The target was an ATP-binding protein from Verrucomicrobiota, possibly just one domain of it. Its binding site was a largely helical surface with an adjoining loop, where leucines lay alongside acidic and basic side chains.

Target sequence: MKRTKKKIEFSSHTGNLALMRNYVRAFLERFPFSERQRTLMVLGVDEACTNIIRYAYRLRDDQLISLSLEGGNDCVCLRLRDYGQQAGPNSMKSRPADLIKPGGLGLHLIRNAFDQVDYVLRSRGTELVLTKNLE

Starting 69-residue minibinder: DEDVDWAIEKLVEFDDRDAATFMKYVLEQMSEEQLKSLLEIISKNAGDPNYRKAEDIFIEEYEKYKKSQ

Predicted starting complex, target first:
């Protein structure tokens, strides 16, 4: 079994998102995903980062975002870490994709891209865990 | 429409490759009414180079999408 682990850290400046997308795209090319799956995952991670910048960091551009990427035999796991404002307990629950609301296409994109989406509260900030199964 | 505004922000922000990829997703998810509204707003602002880029990408991807249907 060959495991691959990568990590990048960047500030919450939207100018970093293109580099982040390229990094994620390059990592995912190592695995037998279709182009559509890779595309959705890259855009899903971008949307998740945008949510961190907008809501956890309140558009501050000098805060830390850490992204770790891990792939193994059965799945890839992407972890986004922030140190900003946490969401309330009820907003931590997963929502079914069929509950799309006006302004909700961003959340739908994330949940369509990944098989599992988990928010983990930390002592400061939140860790978003995104899992995509290998078929 | 909040989804339309969201899509405009993304199309304007992304470089050409990622905007084209994103537009393919948008075409699968939005109604014709939403797509018409999206194009109208982008076109009204096409004096800005980023909006002009978004307009070009919308039109190109929309034509591809309709041919594939």
């Amino acid at each position: 079994m060959k495991r691959t682990k990568k990590k990048i850290e960047f500030s919450s400046h939207t100018g970093n998102l293109a580099l982040m997308r390229n990094y994620v795209r390059a990592f995912l090319e190592r695995f037998p995903f279709s182009e559509r799956q890779r595309t959705l995952m890259v855009l899903g991670v971008d949307e998740a980062c945008t949510n961190i910048i907008r809501y956890a960091y309140r558009l501050r551009d000098d805060q830390l975002i850490s992204l770790s990427l891990e792939g193994g035999n059965d799945c890839v796991c992407l972890r986004l870490r922030d140190y900003g404002q946490q969401a309330g307990p009820n907003s931590m629950k997963s929502r079914p994709a069929d509950l799309i609301k006006p302004g909700g296409l961003g959340l739908h994109l994330i949940r369509n891209a990944f098989d599992q989406v988990d928010y983990v509260l930390r002592s400061r900030g939140t860790e978003l865990v995104l899992t995509k199964n290998l078929e | 429409d909040e989804d339309v505004d969201w899509a405009i922000e993304k199309l304007v922000e992304f470089d050409d490759r990622d905007a084209a990829t994103f537009m393919k997703y948008v075409l699968e998810q939005m109604s014709e009414e939403q797509l018409k509204s999206l194009l109208e707003i982008i076109s009204k602002n096409a004096g800005d180079p980023n909006y002009r880029k978004a307009e070009d990408i919308f039109i190109e991807e929309y034509e591809k999408y309709k041919k594939s249907q």

Every structure and outcome here was computed, and no binding was measured. Each variant carried several binder swaps and was compared with the current lead, initially the starting design, so no swap was tested alone.

## Variant 1

Swapping D to Y at position 3, F to L at 14 and F to I at 22 was predicted to weaken binding greatly. On the binder's first helix, D3 had hydrogen-bonded to the target backbone at G103, G104 and L105, whereas tyrosine only lay against that stretch. The smaller leucine at loop position 14 lost touch with target D46.

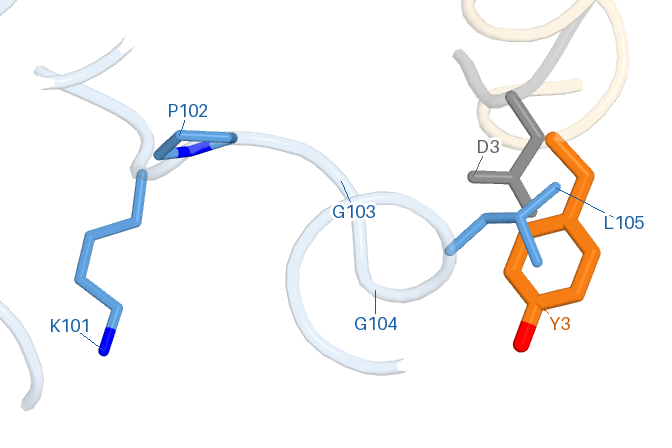
D to Y at position 3 near target G103, G104 and L105, with the old side chain gray, the new one orange and target residues blue. Here and below, any dashes link polar atoms that lie close in one sampled model; only those that persist from model to model count as bonds in the text.

## Variant 2

With D to H at position 3, W to T at 6, F to Y at 14 and Y to W at 25, the binder was far less likely to bind, by the model. No reliable placement emerged. Threonine probably could not cover the surface that W6 had occupied around target E47, L105 and L109.

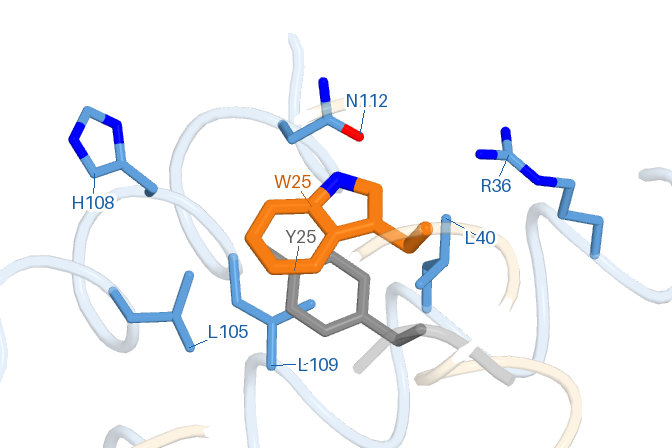
Y to W at position 25 near target L40, H108 and L109.

## Variant 3

The swaps W to F at position 6, R to Q at 17 and F to L at 22 were expected to reduce affinity sharply. Phenylalanine lacks tryptophan's ring NH, and it lost both the hydrogen bond to target E47 and contact with L109. Binder K10 also lost its salt bridge to E47, although Q17 found a hydrogen bond to target E35.

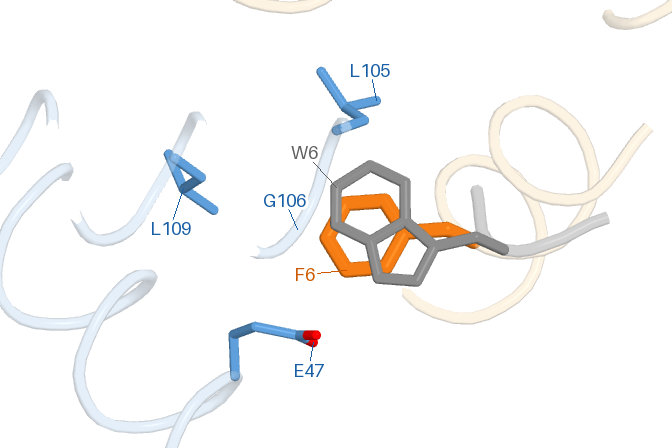
W to F at position 6 beside target E47, L105, G106 and L109.

## Variant 4

After D to L at position 3, D to N at 18 and Q to R at 29, the modelled interaction got weaker. On the binder's second helix, D18 had formed salt bridges with target R21 and R25. Neutral asparagine offered a hydrogen bond to R25 and contact with L43 instead, while leucine gave up the backbone bonds at position 3.

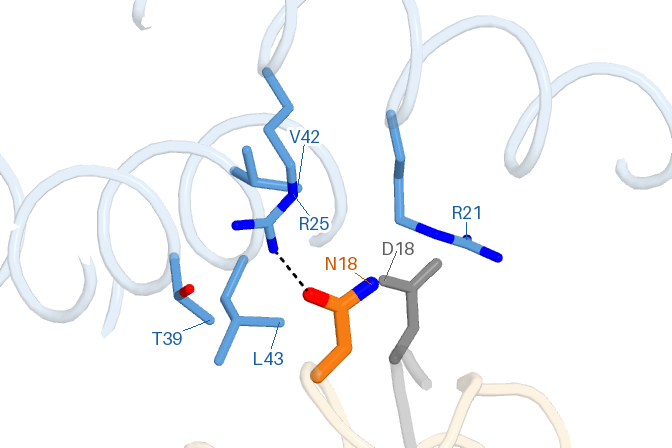
D to N at position 18 near target R21, R25 and L43.

## Variant 5

Changing D to W at position 18, F to S at 22, Q to L at 29 and M to V at 30 was predicted to destabilize the complex severely. The binding arrangement became uncertain. Removing an acid beside target R21 and R25, together with a ring that covered L43, may have cost both electrostatic attraction and hydrophobic burial.

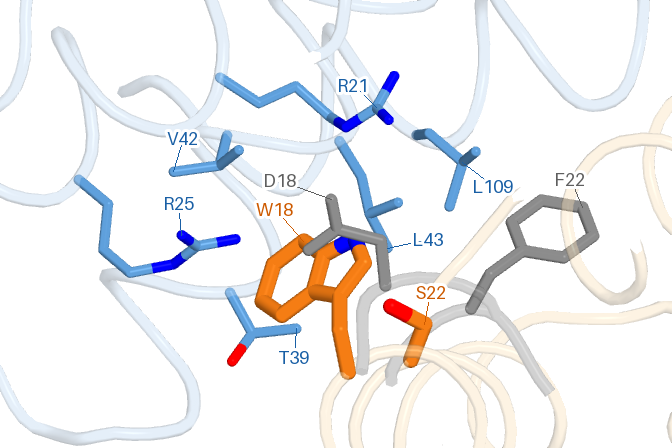
D to W at position 18 and F to S at 22 near target R21, R25 and L43.

## Variant 6

The combination of D to E at position 3, R to Y at 17, T to D at 21 and E to D at 28 was expected to reduce affinity. The longer acid at 3 kept a backbone bond only to target L105, and the shorter one at 28 lost its salt bridge to R36. Position 21 lost contact with target L43, an unsuitable neighbour for a charge.

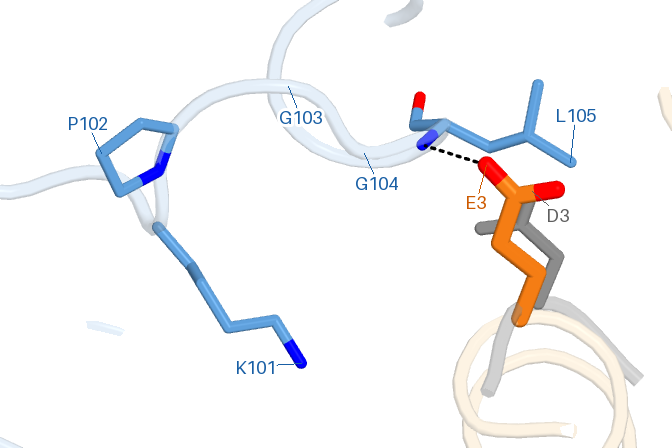
D to E at position 3 beside target G103, G104 and L105.

## Variant 7

Swapping D to E at position 3, K to V at 10, E to Q at 13 and Y to N at 25 left the binder much less likely to bind, by the model. The prediction settled on no dependable arrangement. One plausible cause was losing K10, whose amine had paired with target D46 and E47 and hydrogen-bonded to T50.

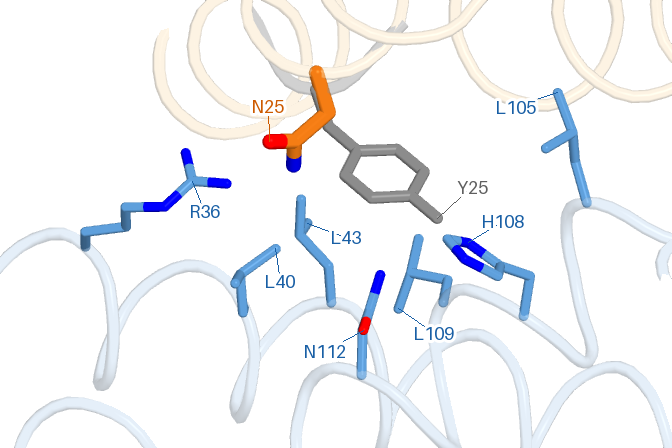
Y to N at position 25 near target L40, H108 and L109, with the variant overlaid on the earlier design's pose.

## Variant 8

With E to Q at position 2, T to V at 21 and F to Y at 22, the modelled interaction got stronger. Valine kept threonine's contacts with target T39 and L43 while replacing a hydroxyl with a methyl, which probably suited that greasy surface. The binder shifted, and the ring at 22 moved from target L43 to L105 and L109.

Binder D3 now formed a salt bridge with target R54, and W6 gave up its E47 hydrogen bond while settling against T14 and T50. Q2 only grazed the target. All three swaps were carried forward as the current lead.

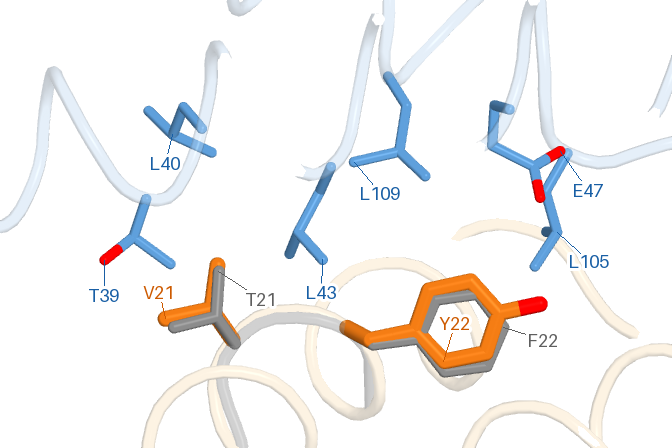
T to V at position 21 and F to Y at 22 near target T39, L43, L105 and L109, with the old binder overlaid on the new pose.

## Variant 9

Changing F to D at position 14, R to G at 17 and Y to F at 25 was predicted to weaken binding substantially. Neither D14 nor G17 held a steady contact, so the packing against target R21, L43 and D46 and the salt bridge to E35 disappeared. Without its hydroxyl, the ring at 25 lost a hydrogen bond to target N112, and the binder shifted again.

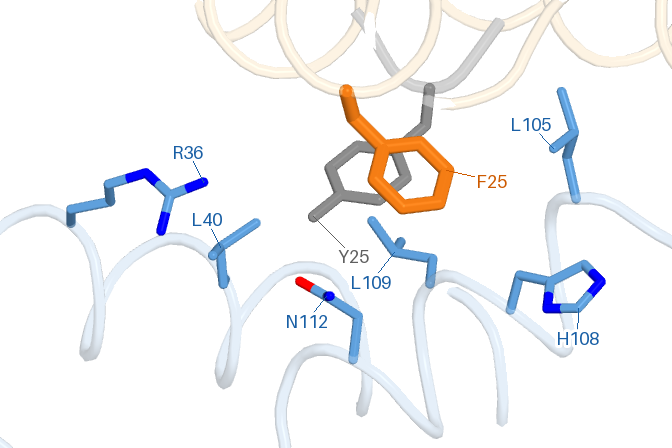
Y to F at position 25 near target H108, L109 and N112.

## Variant 10

The swaps K to R at position 10, F to L at 14 and Y to H at 22 were expected to cut affinity steeply. Arginine kept the salt bridge to target D46, but lost T50 and brought its positive charge close to R21. In a shifted pose, L14 again missed target D46, and the smaller, more polar H22 only brushed L43 and L109.

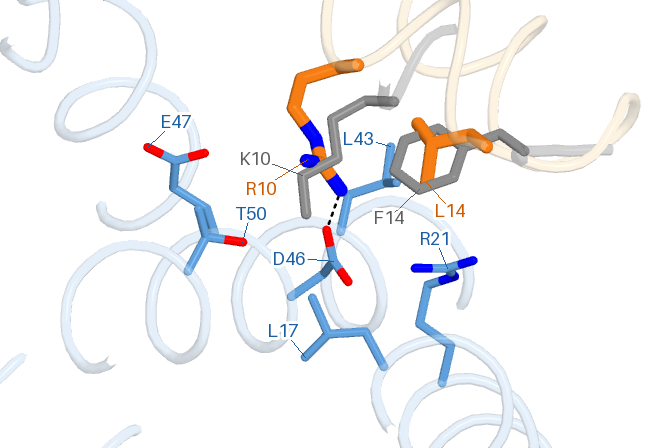
K to R at position 10 and F to L at 14 near target R21, L43, D46 and T50.

## Variant 11

After D to R at position 3, K to R at 10, E to H at 13 and D to N at 18, the binder was far less likely to bind, by the model. It could not be placed with confidence. The three replaced acids had paired with target R54, R21 and R25, so a poorer charge match was a likely explanation.

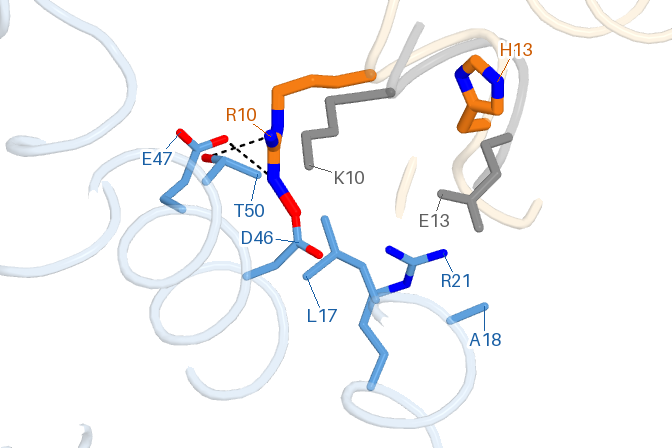
K to R at position 10 and E to H at 13 near target R21, D46 and E47.

## Variant 12

Swapping D to E at position 3, K to E at 10, E to G at 13 and Y to W at 25 was predicted to destabilize the complex markedly. Reversing the charge at 10 exchanged the salt bridge to target D46 for one to R54, but put an acid beside E47. Glycine could offer target R21 only a backbone hydrogen bond. W25 kept tyrosine's contacts and added target L105, yet the variant still fell well short.

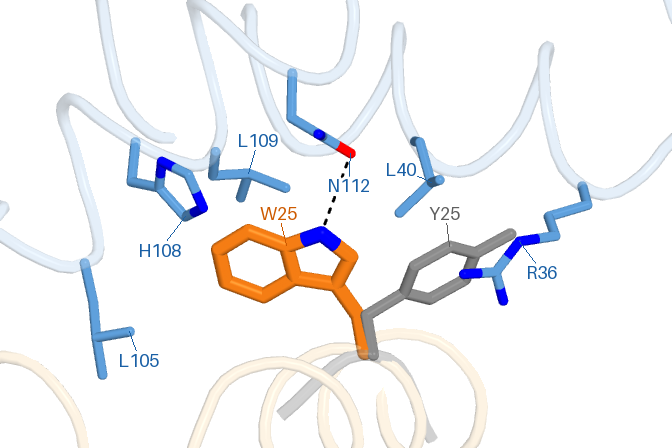
Y to W at position 25 near target L105, H108 and N112, with the old binder overlaid on the new pose.

## Variant 13

The combination of W to H at position 6, R to K at 17, Y to S at 25 and Q to F at 29 was expected to enhance affinity. Histidine left tryptophan's spot by target T14 and T50, hydrogen-bonded to E47 and R54, and rested against L105. Lysine kept the salt bridge to target E35 without arginine's close approach to the like-charged R25.

Serine at 25 retained only target L109, but F29 extended glutamine's contacts with L105 and H108 to K101 and G104. That broader coverage may have offset the lost tyrosine. Binder D3 also returned to the backbone of target L105. The current lead took on all four swaps.

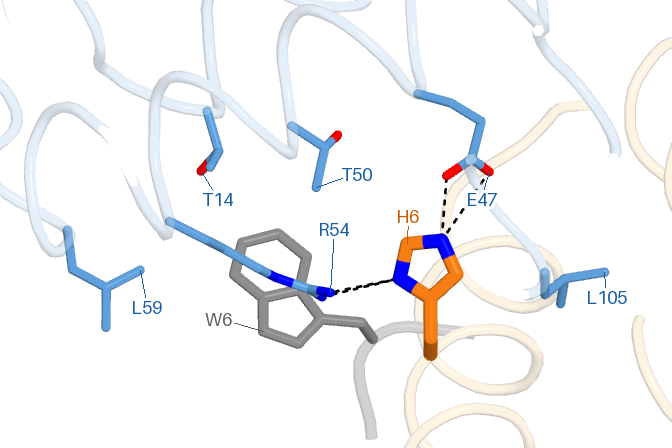
W to H at position 6 near target E47, R54 and L105.

## Variant 14

With D to W at position 3, F to W at 14, S to F at 25 and S to D at 31, the modelled interaction got much weaker. W3 traded the hydrogen bond to the backbone of target L105 for wider packing, W14 lost R21, and binder H6 lost its bond to R54. F25 touched more of the target than serine had, so the added rings may have disturbed the polar fit. Position 31 stayed out of steady contact.

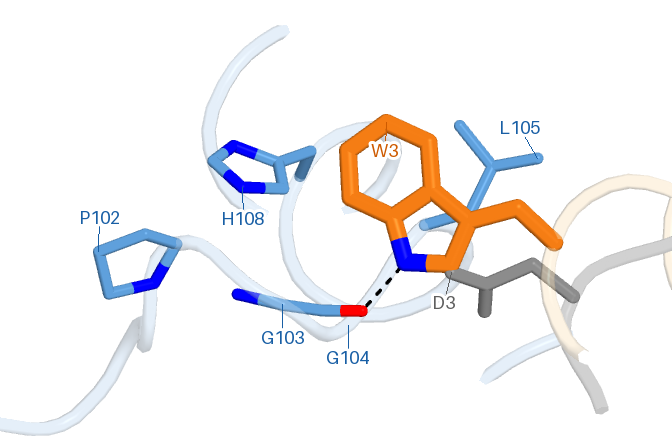
D to W at position 3 beside target G104, L105 and H108.

## Variant 15

Changing H to Q at position 6, S to Q at 25 and F to L at 29 was predicted to weaken binding. Q6 preserved the hydrogen bonds to target E47 and R54 but not the ring's packing. Leucine at 29 no longer reached target K101 or G104, and binder D3 lost hold of L105. A new hydrogen bond from Q25 to target N112 apparently did not compensate.

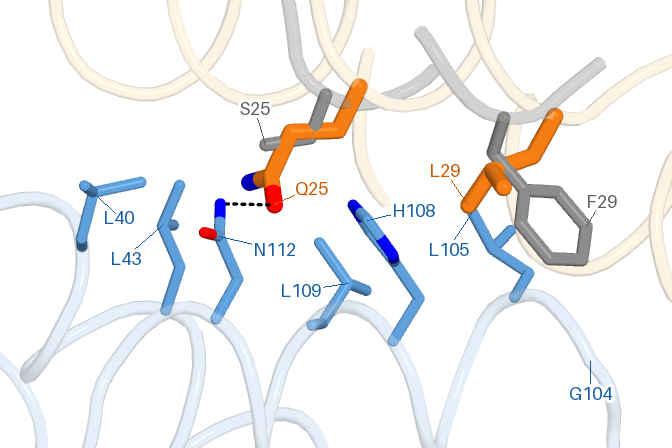
F to L at position 29 and S to Q at 25 near target G104, L105, H108 and N112.

## Variant 16

The swaps S to K at position 25, F to M at 29 and S to Q at 31 were expected to reduce affinity. Lysine hydrogen-bonded to target N112 but placed a positive charge near R36. Methionine, like leucine, missed target K101 and G104, suggesting that a broad ring fitted there better. Q31 made no lasting contact.

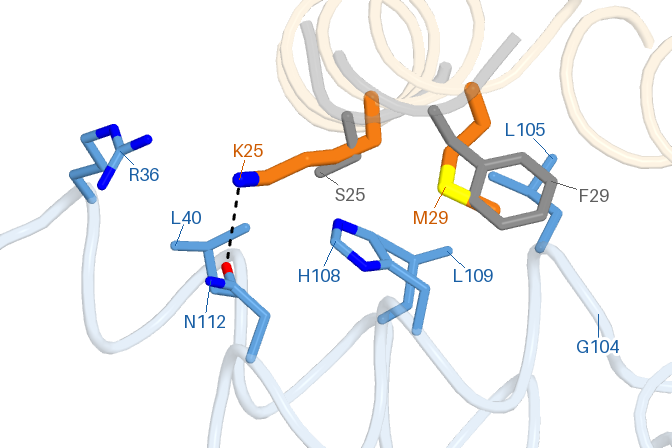
F to M at position 29 and S to K at 25 near target R36, G104, L105 and N112.

## What the predictions favored

Variant 13 was the best design overall, combining its own swaps with those of variant 8. It had a confidently modelled interface and was predicted to bind far more strongly than the starting design.

Final sequence: DQDVDHAIEKLVEFDDKDAAVYMKSVLEFMSEEQLKSLLEIISKNAGDPNYRKAEDIFIEEYEKYKKSQ

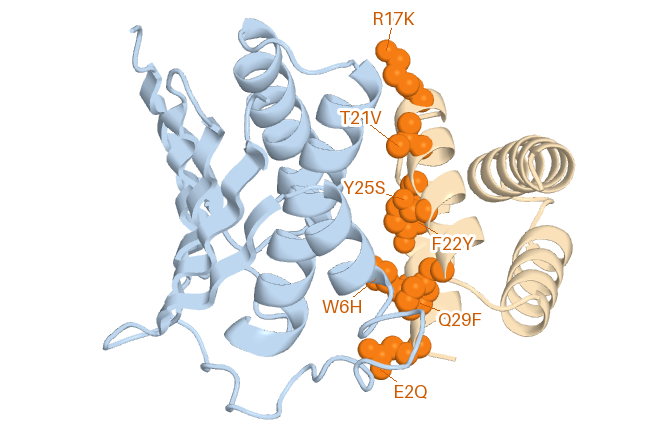
The whole final complex, with the target pale blue, the binder pale orange and side chains that differ from the start as orange spheres.

Because swaps came in groups, the preferences at single positions remained inferences. Along the binder's first helix, the predictions favored polar side chains matched to their partners: a short acid at 3 for the backbone of target L105, a hydrogen-bonding ring at 6 for E47 and R54, and lysine at 10 for D46 and T50. Acids at binder positions 9, 13 and 18 paired with target R54, R21 and R25, while K17 paired with E35.

The target's leucines were best served by binder F14 and V21 against L43, Y22 across L43 and L109, and F29 over L105 and the neighbouring loop. Alongside F29, a small serine sufficed at 25.

The predictions argued against stripping acids from beside the target's arginines, putting a charge at binder position 21, or adding bulk merely to touch more surface. Every variant that replaced binder D3, K10, E13, F14 or D18 was predicted to bind more weakly, even when the replacement was chemically similar.